Scientist: The target is an SCP2 domain-containing protein from Kitasatospora.
Target sequence: MAIGFSFSRRADQGTPSGFDLGDMEISGAGGSASSAGRQPDQGMMIFLSVALLLDQIRQLLSAGRGSVAYCGVDSSFQVRFTVRKGEITAAESGREIEKLPVQDFITALLAATDDFADRELDKLPESDPARADLLLSLADFRKLA
Starting binder sequence: MRRRVRAQLDLFPDGSVEVLAVSDPSISPDAFAGLRLEPDPDSPARVRAVNAPLPGYREEDVQFVSAQLIRRRDDGLRVVAAFLIADD

Predicted starting complex, target first:
Amino acid sequence: MAIGFSFSRRADQGTPSGFDLGDMEISGAGGSASSAGRQPDQGMMIFLSVALLLDQIRQLLSAGRGSVAYCGVDSSFQVRFTVRKGEITAAESGREIEKLPVQDFITALLAATDDFADRELDKLPESDPARADLLLSLADFRKLA
Amino acid sequence: MRRRVRAQLDLFPDGSVEVLAVSDPSISPDAFAGLRLEPDPDSPARVRAVNAPLPGYREEDVQFVSAQLIRRRDDGLRVVAAFLIADD
């Protein structure tokens, strides 16, 4: 049982910025949720959307139970995460994408966000507010691993 | 034609905002100086506007689309707000 996260910045948006649109895909045994190819478009402010995802998951896991409706920044892309008895379930519109142990979810999410940051983050100017926010969210999330 | 404009903001407890960045370089951060936002009482992850038009634009030319809480900060909240703005 494994969950996949894919984060990407869309091409051809000029000088890189924290406003750049990108896509998120969350995949598992039950299928996938993707912001790409949707009508209307579900592209999101990708740097802050990843930061928000990390923060919302950290807060949910710190509570140890409950649910959060994650929504991409300035997008209608939505996935619900529910924690119960050491497991987390991801679902889109009630359709289960995957259910797995919290620790495996943490490992998968952190690996995917590290990969995204390695590819994209240094393209942002040091003064870009989204750069600082994503770095803070990553630092906080790593405390769970 | 309306264009989508986004702003990264800090929201203070009194409802005032500090503009950190605007997606459209032709729009001055000062255009948002009168914006007042408050946390949505029905959705802690959401933020709603107390209705204030952007200075320098006619009310009919600006549509507030949404605002989202991104991060909590020691002295406020990081928020993204989105608008549709006509240039006529």
């Amino acid at each position: 049982m494994a969950i996949g996260f894919s984060f990407s910045r869309r091409a051809d948006q000029g000088t890189p910025s924290g406003f750049d649109l990108g896509d998120m895909e969350i995949s598992g045994a039950g299928g996938s949720a993707s912001s790409a190819g949707r009508q209307p478009d579900q592209g999101m402010m990708i740097f802050l959307s990843v930061a928000l995802l990390l923060d919302q998951i950290r807060q949910l896991l710190s509570a140890g139970r409950g649910s959060v409706a994650y929504c991409g920044v300035d997008s209608s892309f939505q996935v619900r995460f529910t924690v119960r008895k050491g497991e987390i379930t991801a679902a889109e519109s009630g359709r289960e994408i995957e259910k797995l142990p919290v620790q495996d979810f943490i490992t998968a999410l952190l690996a995917a966000t590290d990969d995204f940051a390695d590819r994209e983050l240094d393209k942002l100017p040091e003064s870009d507010p989204a750069r600082a926010d994503l770095l803070l969210s990553l630092a906080d999330f790593r405390k769970l691993a | 034609m309306r264009r989508r404009v986004r702003a990264q903001l800090d929201l203070f407890p009194d409802g005032s905002v500090e503009v950190l960045a605007v997606s459209d370089p032709s729009i001055s951060p000062d255009a948002f100086a009168g914006l007042r936002l408050e946390p949505d009482p029905d959705s802690p992850a959401r933020v709603r506007a107390v209705n204030a038009p952007l200075p320098g634009y006619r009310e009919e030319d600006v549509q507030f689309v949404s605002a989202q809480l991104i991060r909590r900060r020691d002295d406020g909240l990081r928020v993204v707000a989105a608008f549709l703005i006509a240039d006529d």
Structures and binding outcomes alike are computed, read from modelled complexes and how favourable their interfaces look, and nothing here is measured. The first mutant carries R6K, A21G, R46G and V80I. Which direction does its predicted affinity for the target move?

Colleague: Downward, plainly, so the starting design stays the incumbent. K6 keeps the salt bridge to the target's D74 and the packing on F19 and M45. I80 still covers M45 and V73 and adds L48. But G21 nearly loses F19, probably because glycine has no side chain to offer, and G46 gives up a slight touch on C71. Elsewhere, the binder's Q8 and I70 both come off L48. The four mutations can't be separated.

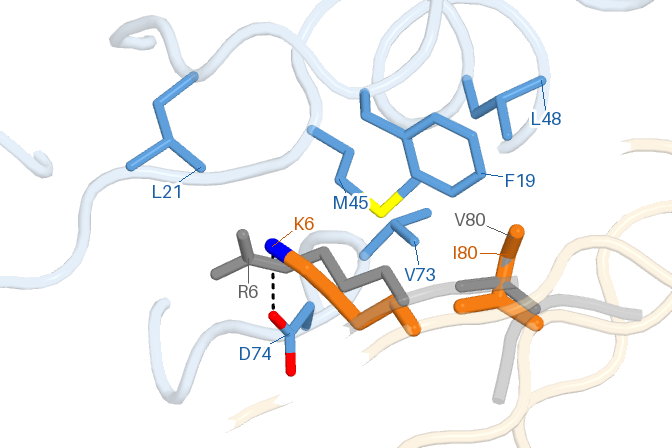
Close-up of R6K and V80I, with the old side chains in gray, the new ones in orange and the target's F19, M45, L48, V73 and D74 among the residues in blue. Throughout, dashed lines are the polar contacts of just the one model drawn; the discussion ignores those that don't recur across predictions.

Scientist: Next, Q8I, A45N and L69I go into the starting design. How would you characterise the predicted binding outcome?

Colleague: Improved binding, by a plain margin, so this mutant becomes the incumbent. Position 8 lies on the first strand, against the target's F19, M45, L48 and P129. I8 touches the same four residues as Q8 did, and a greasy side chain probably suits such a largely nonpolar patch better than an amide. N45 and I69 make only slight contacts, much as their predecessors did. I8 is the likeliest contributor, but nothing isolates it.

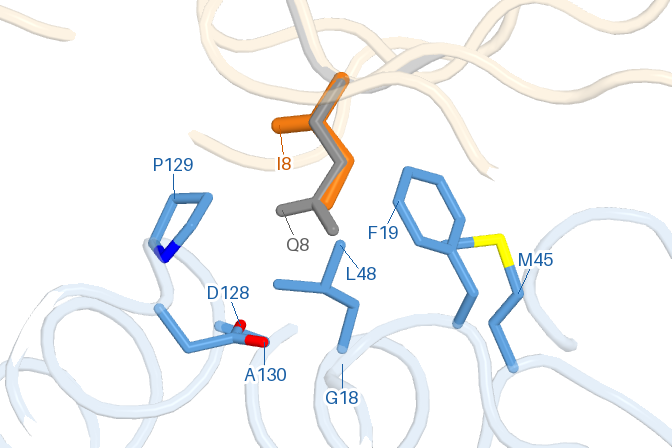
Close-up of Q8I beside the target's F19, M45, L48 and P129.

Scientist: Do S23N, R73N and R78E together favour or disfavour binding to the target?

Colleague: Neither, by the predictions: the mutant ranks about level, and the incumbent stays. N23 still packs against the target's F19, and position 73 has no steady contact before or after. The striking change is at 78, on the last strand, where R78 pairs with the target's D133 and E78 puts a second negative charge near it. The binder's R71 picks up a salt bridge to D133 while losing the one to D140, which may offset the damage.

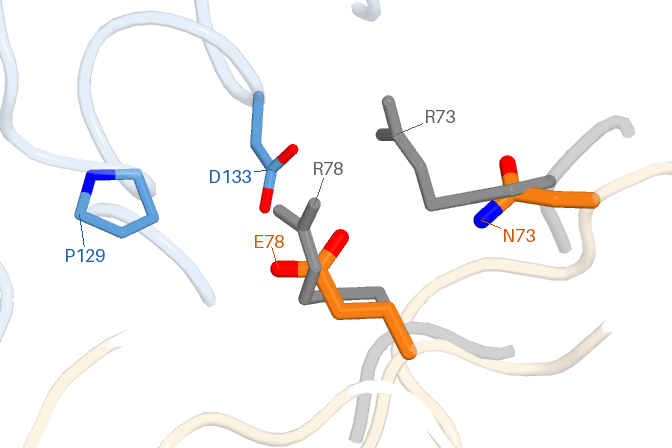
Close-up of R78E and R73N beside the target's P129 and D133.

Scientist: Suppose A7D, A21K, R46S and Q68M are adopted. Is that mutant worth keeping for binding purposes?

Colleague: No, predicted binding declines sharply, and the incumbent stays. The model can't place this mutant reliably, so there are no new contacts to interpret. What is at stake is clearer. The incumbent's Q68 side chain hydrogen-bonds to the target's backbone at C71, G72 and D74, and methionine can't form such bonds. A21 packs on F19 and P129, while A7 and R46 only graze the target. The blame can't be divided among the four.

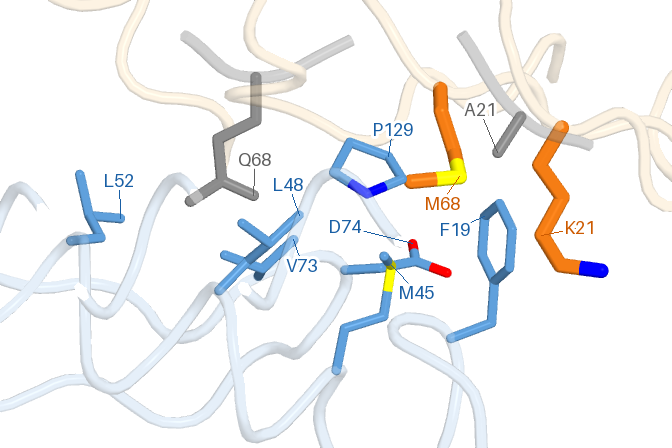
Close-up of Q68M and A21K, the mutant laid onto the earlier design's pose, near the target's F19, V73, D74 and P129.

Scientist: What happens to affinity for the target when R4F, I8A and Q68R are introduced?

Colleague: It falls, and the predicted drop is large; the incumbent is kept. F4 has no charge, so the salt bridge from R4 to the target's D74 disappears. A8 is too small to cover what I8 did, keeping F19 but losing M45, L48 and P129. R68 still hydrogen-bonds to the backbone of C71 and G72, but not of D74. All three positions lose something, so none can be singled out.

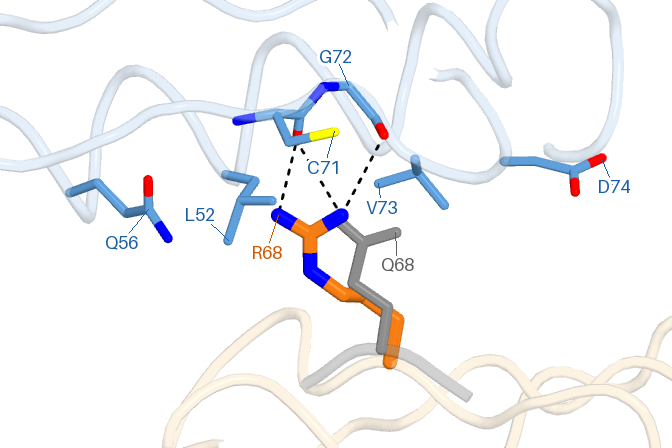
Close-up of Q68R beside the target's C71, G72, V73 and D74.

Scientist: Now A7E, R46E and Q68M. Which direction does affinity move?

Colleague: Downward again in the predictions, and by a lot, so the incumbent remains. As with the earlier mutant carrying Q68M, no trustworthy pose emerges. Losing the glutamine's hydrogen bonds to the target's backbone is a plausible cause. However, both mutants also place an acid at position 7, beside F19, so methionine isn't isolated as the culprit.

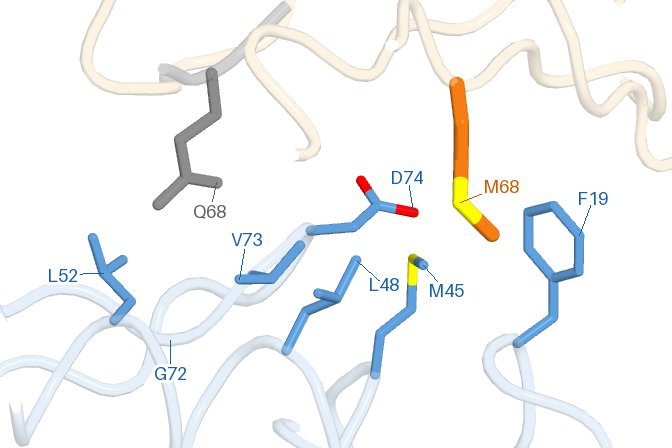
Close-up of Q68M, the mutant laid onto the earlier design's pose, near the target's G72, V73 and D74.

Scientist: Characterise the binding outcome of A7R, S23T and R71L.

Colleague: Severely impaired binding, as modelled, and the incumbent stands. R71, on the fifth strand, forms salt bridges with the target's D55 and D140 and a hydrogen bond with S137. L71 still packs on D55 and D133, but an uncharged side chain can't replace those polar links. The whole pose shifts too. R7 and T23 touch F19 much as A7 and S23 did, so R71L looks the more likely cause, though it isn't tested alone.

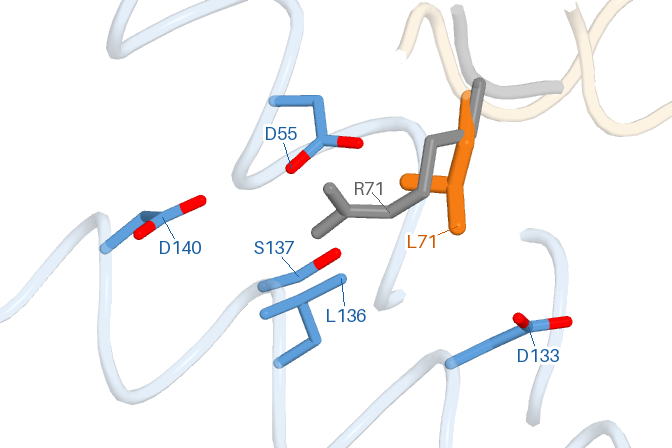
Close-up of R71L beside the target's D55, D133, L136, S137 and D140.

Scientist: Does the combination of A52F, D61E, R72E and A82V favour or disfavour binding?

Colleague: It favours binding, by a plain predicted margin, and this mutant takes over as the incumbent. Positions 52, 61 and 72 have no steady target contact before or after. At 82, on the last strand, A82 only grazes the target's D74, whereas the larger V82 packs against it. The binder's R71 also gains packing on D55, and R78 on D133. Those contacts are modest, so they explain the gain only in part.

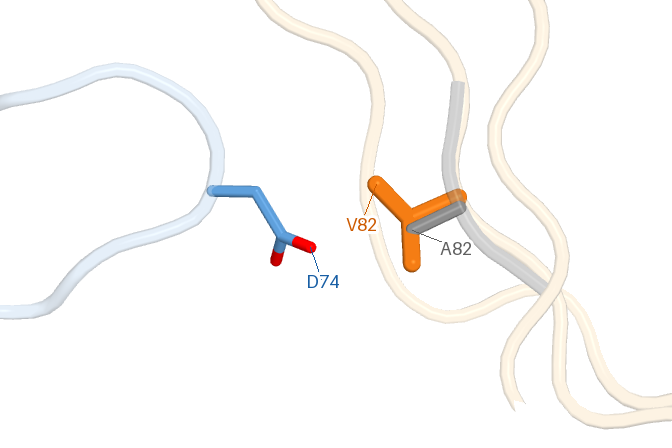
Close-up of A82V beside the target's D74.

Scientist: If I8R, S23D, N45A and R58S were adopted, would the mutant be worth keeping?

Colleague: No, predicted binding declines heavily, and the incumbent stays. R8 gains a salt bridge to the target's D133 and still packs on F19, L48 and P129, but it loses M45. Probably a charged side chain pays a price for sitting in that nonpolar patch. D23 keeps F19, A45 loses two faint contacts, and the binder's own position 58 touches nothing. R73 also loses its salt bridge to D133, so the new bridge is no clear net gain.

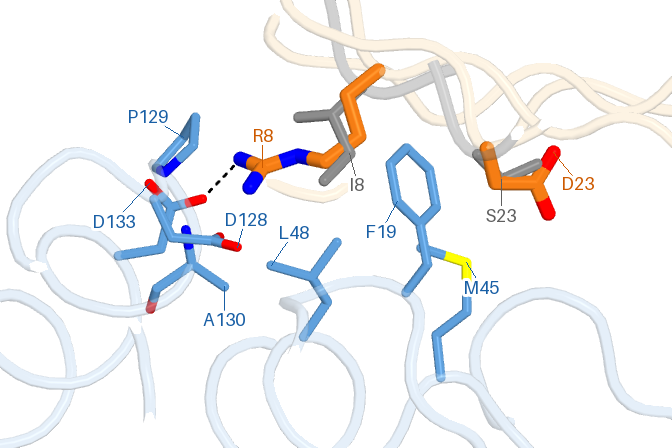
Close-up of I8R and S23D beside the target's F19, M45, L48, P129 and D133.

Scientist: What happens to affinity when R4E, D10R, I70L and V80I go in?

Colleague: Affinity falls a long way in the predictions, and the incumbent holds. E4 loses the salt bridge to the target's D74, as expected when an acid replaces the base facing an acid. L70 keeps both L48 and V73, I80 keeps M45 but drops V73, and position 10 touches nothing. Q68, though unmutated, loses its hydrogen bonds to the backbone of C71 and D74. The separate contributions remain unknown.

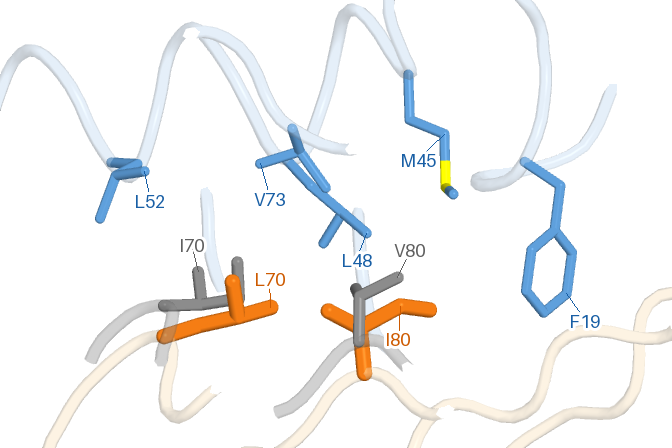
Close-up of I70L and V80I beside the target's M45, L48 and V73.

Scientist: Which direction does affinity move with A7D, I8M, S23A and I70F?

Colleague: Downward, with another large predicted loss, and the incumbent is unchanged. M8 remains nonpolar yet loses the target's M45, and F70 keeps L48 but trades V73 for D133. Shape may therefore matter here as well as greasiness. D7 and A23 touch F19 much as before, though D7 does bring a charge close to that aromatic ring.

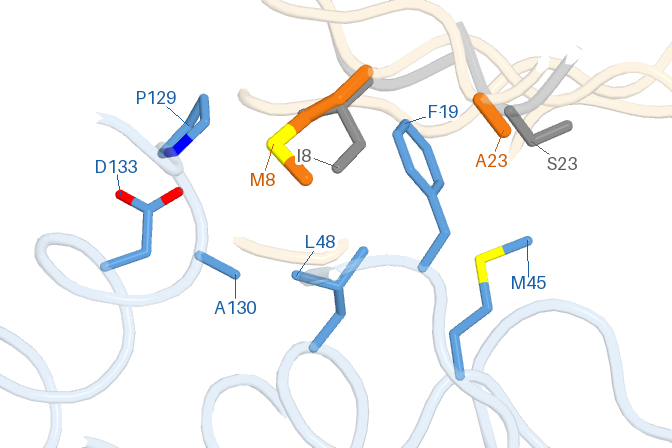
Close-up of I8M and S23A beside the target's F19, M45, L48 and P129.

Scientist: How would you characterise R2F, F12R and R73Y?

Colleague: Essentially unchanged binding, by prediction, so the incumbent stays. Positions 2 and 12 have no steady target contact either way. At loop position 73, the arginine's salt bridge to the target's D133 gives way to a hydrogen bond from Y73, plus packing on L136. Tyrosine is both polar and aromatic, which may be why the exchange costs so little.

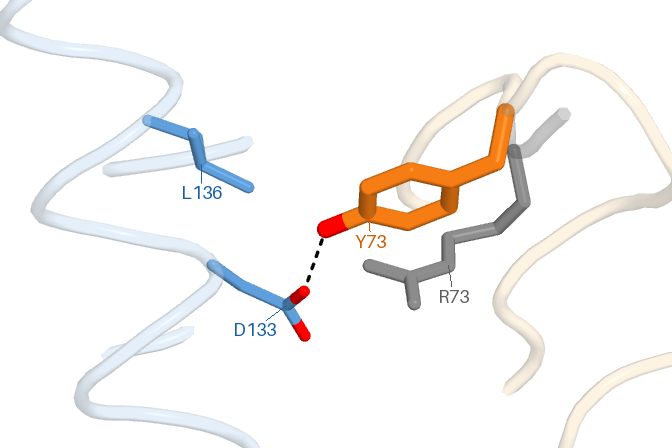
Close-up of R73Y beside the target's D133 and L136.

Scientist: And A33R, R73Y and D88N: do they favour or disfavour binding?

Colleague: Neither; the predicted ranking is about level and the incumbent remains. Here Y73 merely grazes the target's D133, and positions 33 and 88 touch nothing. The binder's R71 and R78 lose some packing, while A21 gains P129. With so little left of the contact at 73, the salt bridge there looks dispensable.

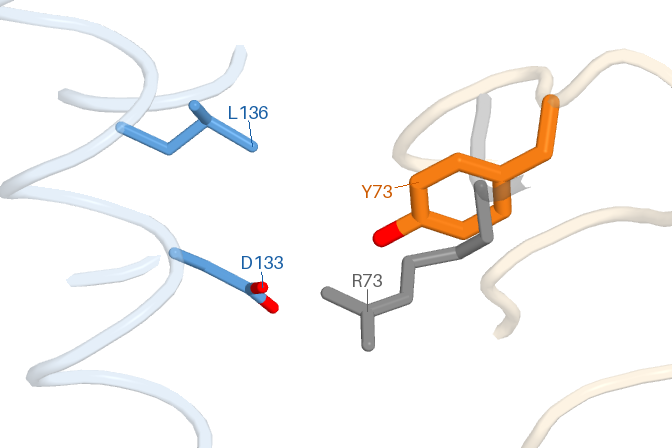
Close-up of R73Y beside the target's D133 and L136, in the mutant with A33R and D88N.

Scientist: Would V22F, Q68Y and V80I be worth keeping?

Colleague: No, predicted binding declines greatly, and the incumbent stays. Y68 only grazes the target's D74, so the hydrogen bonds from Q68 to the backbone of C71 and D74 are gone. That is the clearest loss. I80 keeps M45 and V73 and adds L48, while F22 touches F19 as lightly as V22 did. Still, I8 comes off M45, and the mutations aren't separated.

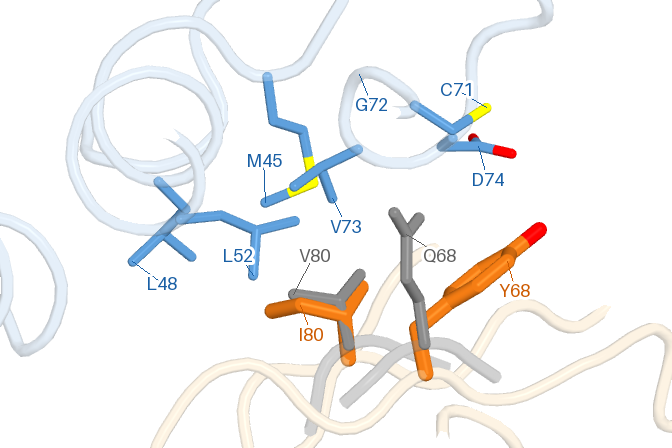
Close-up of V80I and Q68Y beside the target's M45, L48, C71, V73 and D74.

Scientist: What happens to affinity with R6P, L20M, R71E and V82L?

Colleague: It falls steeply in the predictions, and the incumbent is retained. E71 swaps a positive charge for a negative one near the target's D133, and every salt bridge and hydrogen bond made by R71 vanishes. P6 keeps F19 and M45 but can't pair with D74. M20 nearly loses P129, and L82 loses D74. With damage at all four positions, no single mutation takes the blame.

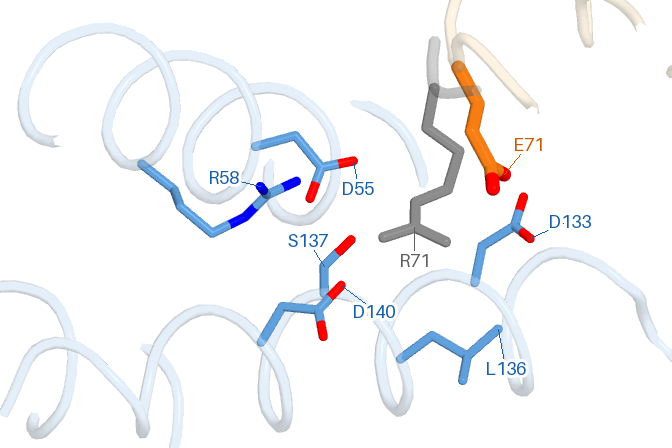
Close-up of R71E beside the target's D55, R58, D133, S137 and D140.

Scientist: Which direction does affinity move with A7G, V22A, Q68R and I70Y?

Colleague: Downward, and far, as predicted; the incumbent stays. R68 hydrogen-bonds to the backbone of the target's C71 and G72 but misses D74. Y70 gains L52 and a hydrogen bond to D133, yet loses V73. G7 and A22 still only graze F19. The new contacts look respectable, so the contact picture doesn't really explain so large a drop.

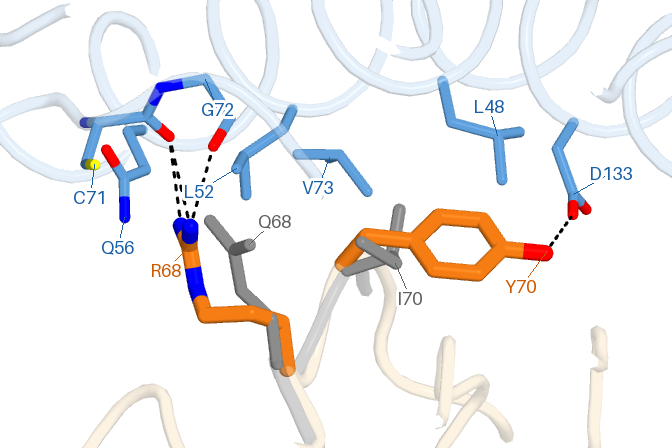
Close-up of Q68R and I70Y beside the target's L48, C71, G72, V73 and D133.

Scientist: Which design stands as the overall best, and what does this target want from a binder?

Colleague: The best-ranked is the mutant that added A52F, D61E, R72E and A82V to Q8I, A45N and L69I. It is predicted to bind better than the start.
Final binder sequence: MRRRVRAILDLFPDGSVEVLAVSDPSISPDAFAGLRLEPDPDSPNRVRAVNFPLPGYREEEVQFVSAQIIRERDDGLRVVAVFLIADD

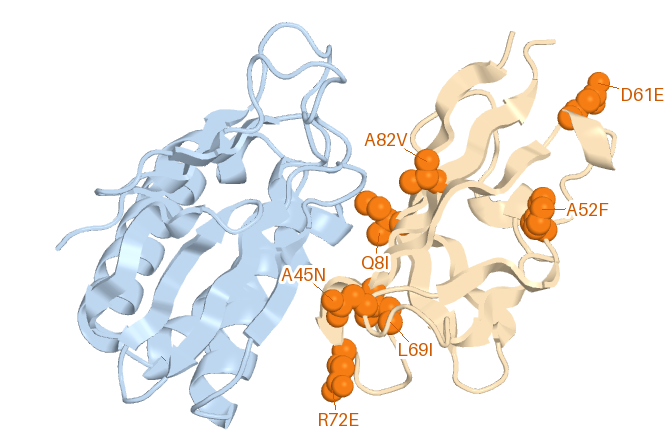
The whole final complex, target pale blue and binder pale orange, with the side chains that differ from the start as orange spheres.

Colleague: The predictions favour a nonpolar centre ringed by positive charge. At 8, isoleucine suits the target's F19, M45, L48 and P129; alanine, arginine and methionine all appear in mutants that fall far. Keep isoleucine at 70 and valine at 80, facing L48, M45 and V73, though the replacements there are never tested alone.

At 68, keep glutamine, whose side chain hydrogen-bonds to the target's backbone around C71 to D74; methionine, arginine and tyrosine all accompany large losses. At 71, keep arginine for D55, S137 and D140, and avoid leucine or an acid. Arginine at 4 and a basic residue at 6 can pair with D74, although R6K doesn't rescue its mutant. Valine at 82 may help a little.

Positions 73 and 78 seem more forgiving, even of an acid at 78. Near F19, leave alanine at 7 and 21, since every mutant that changes either one loses. These mutations mostly travel in groups, so each lesson is a lean, not a proof.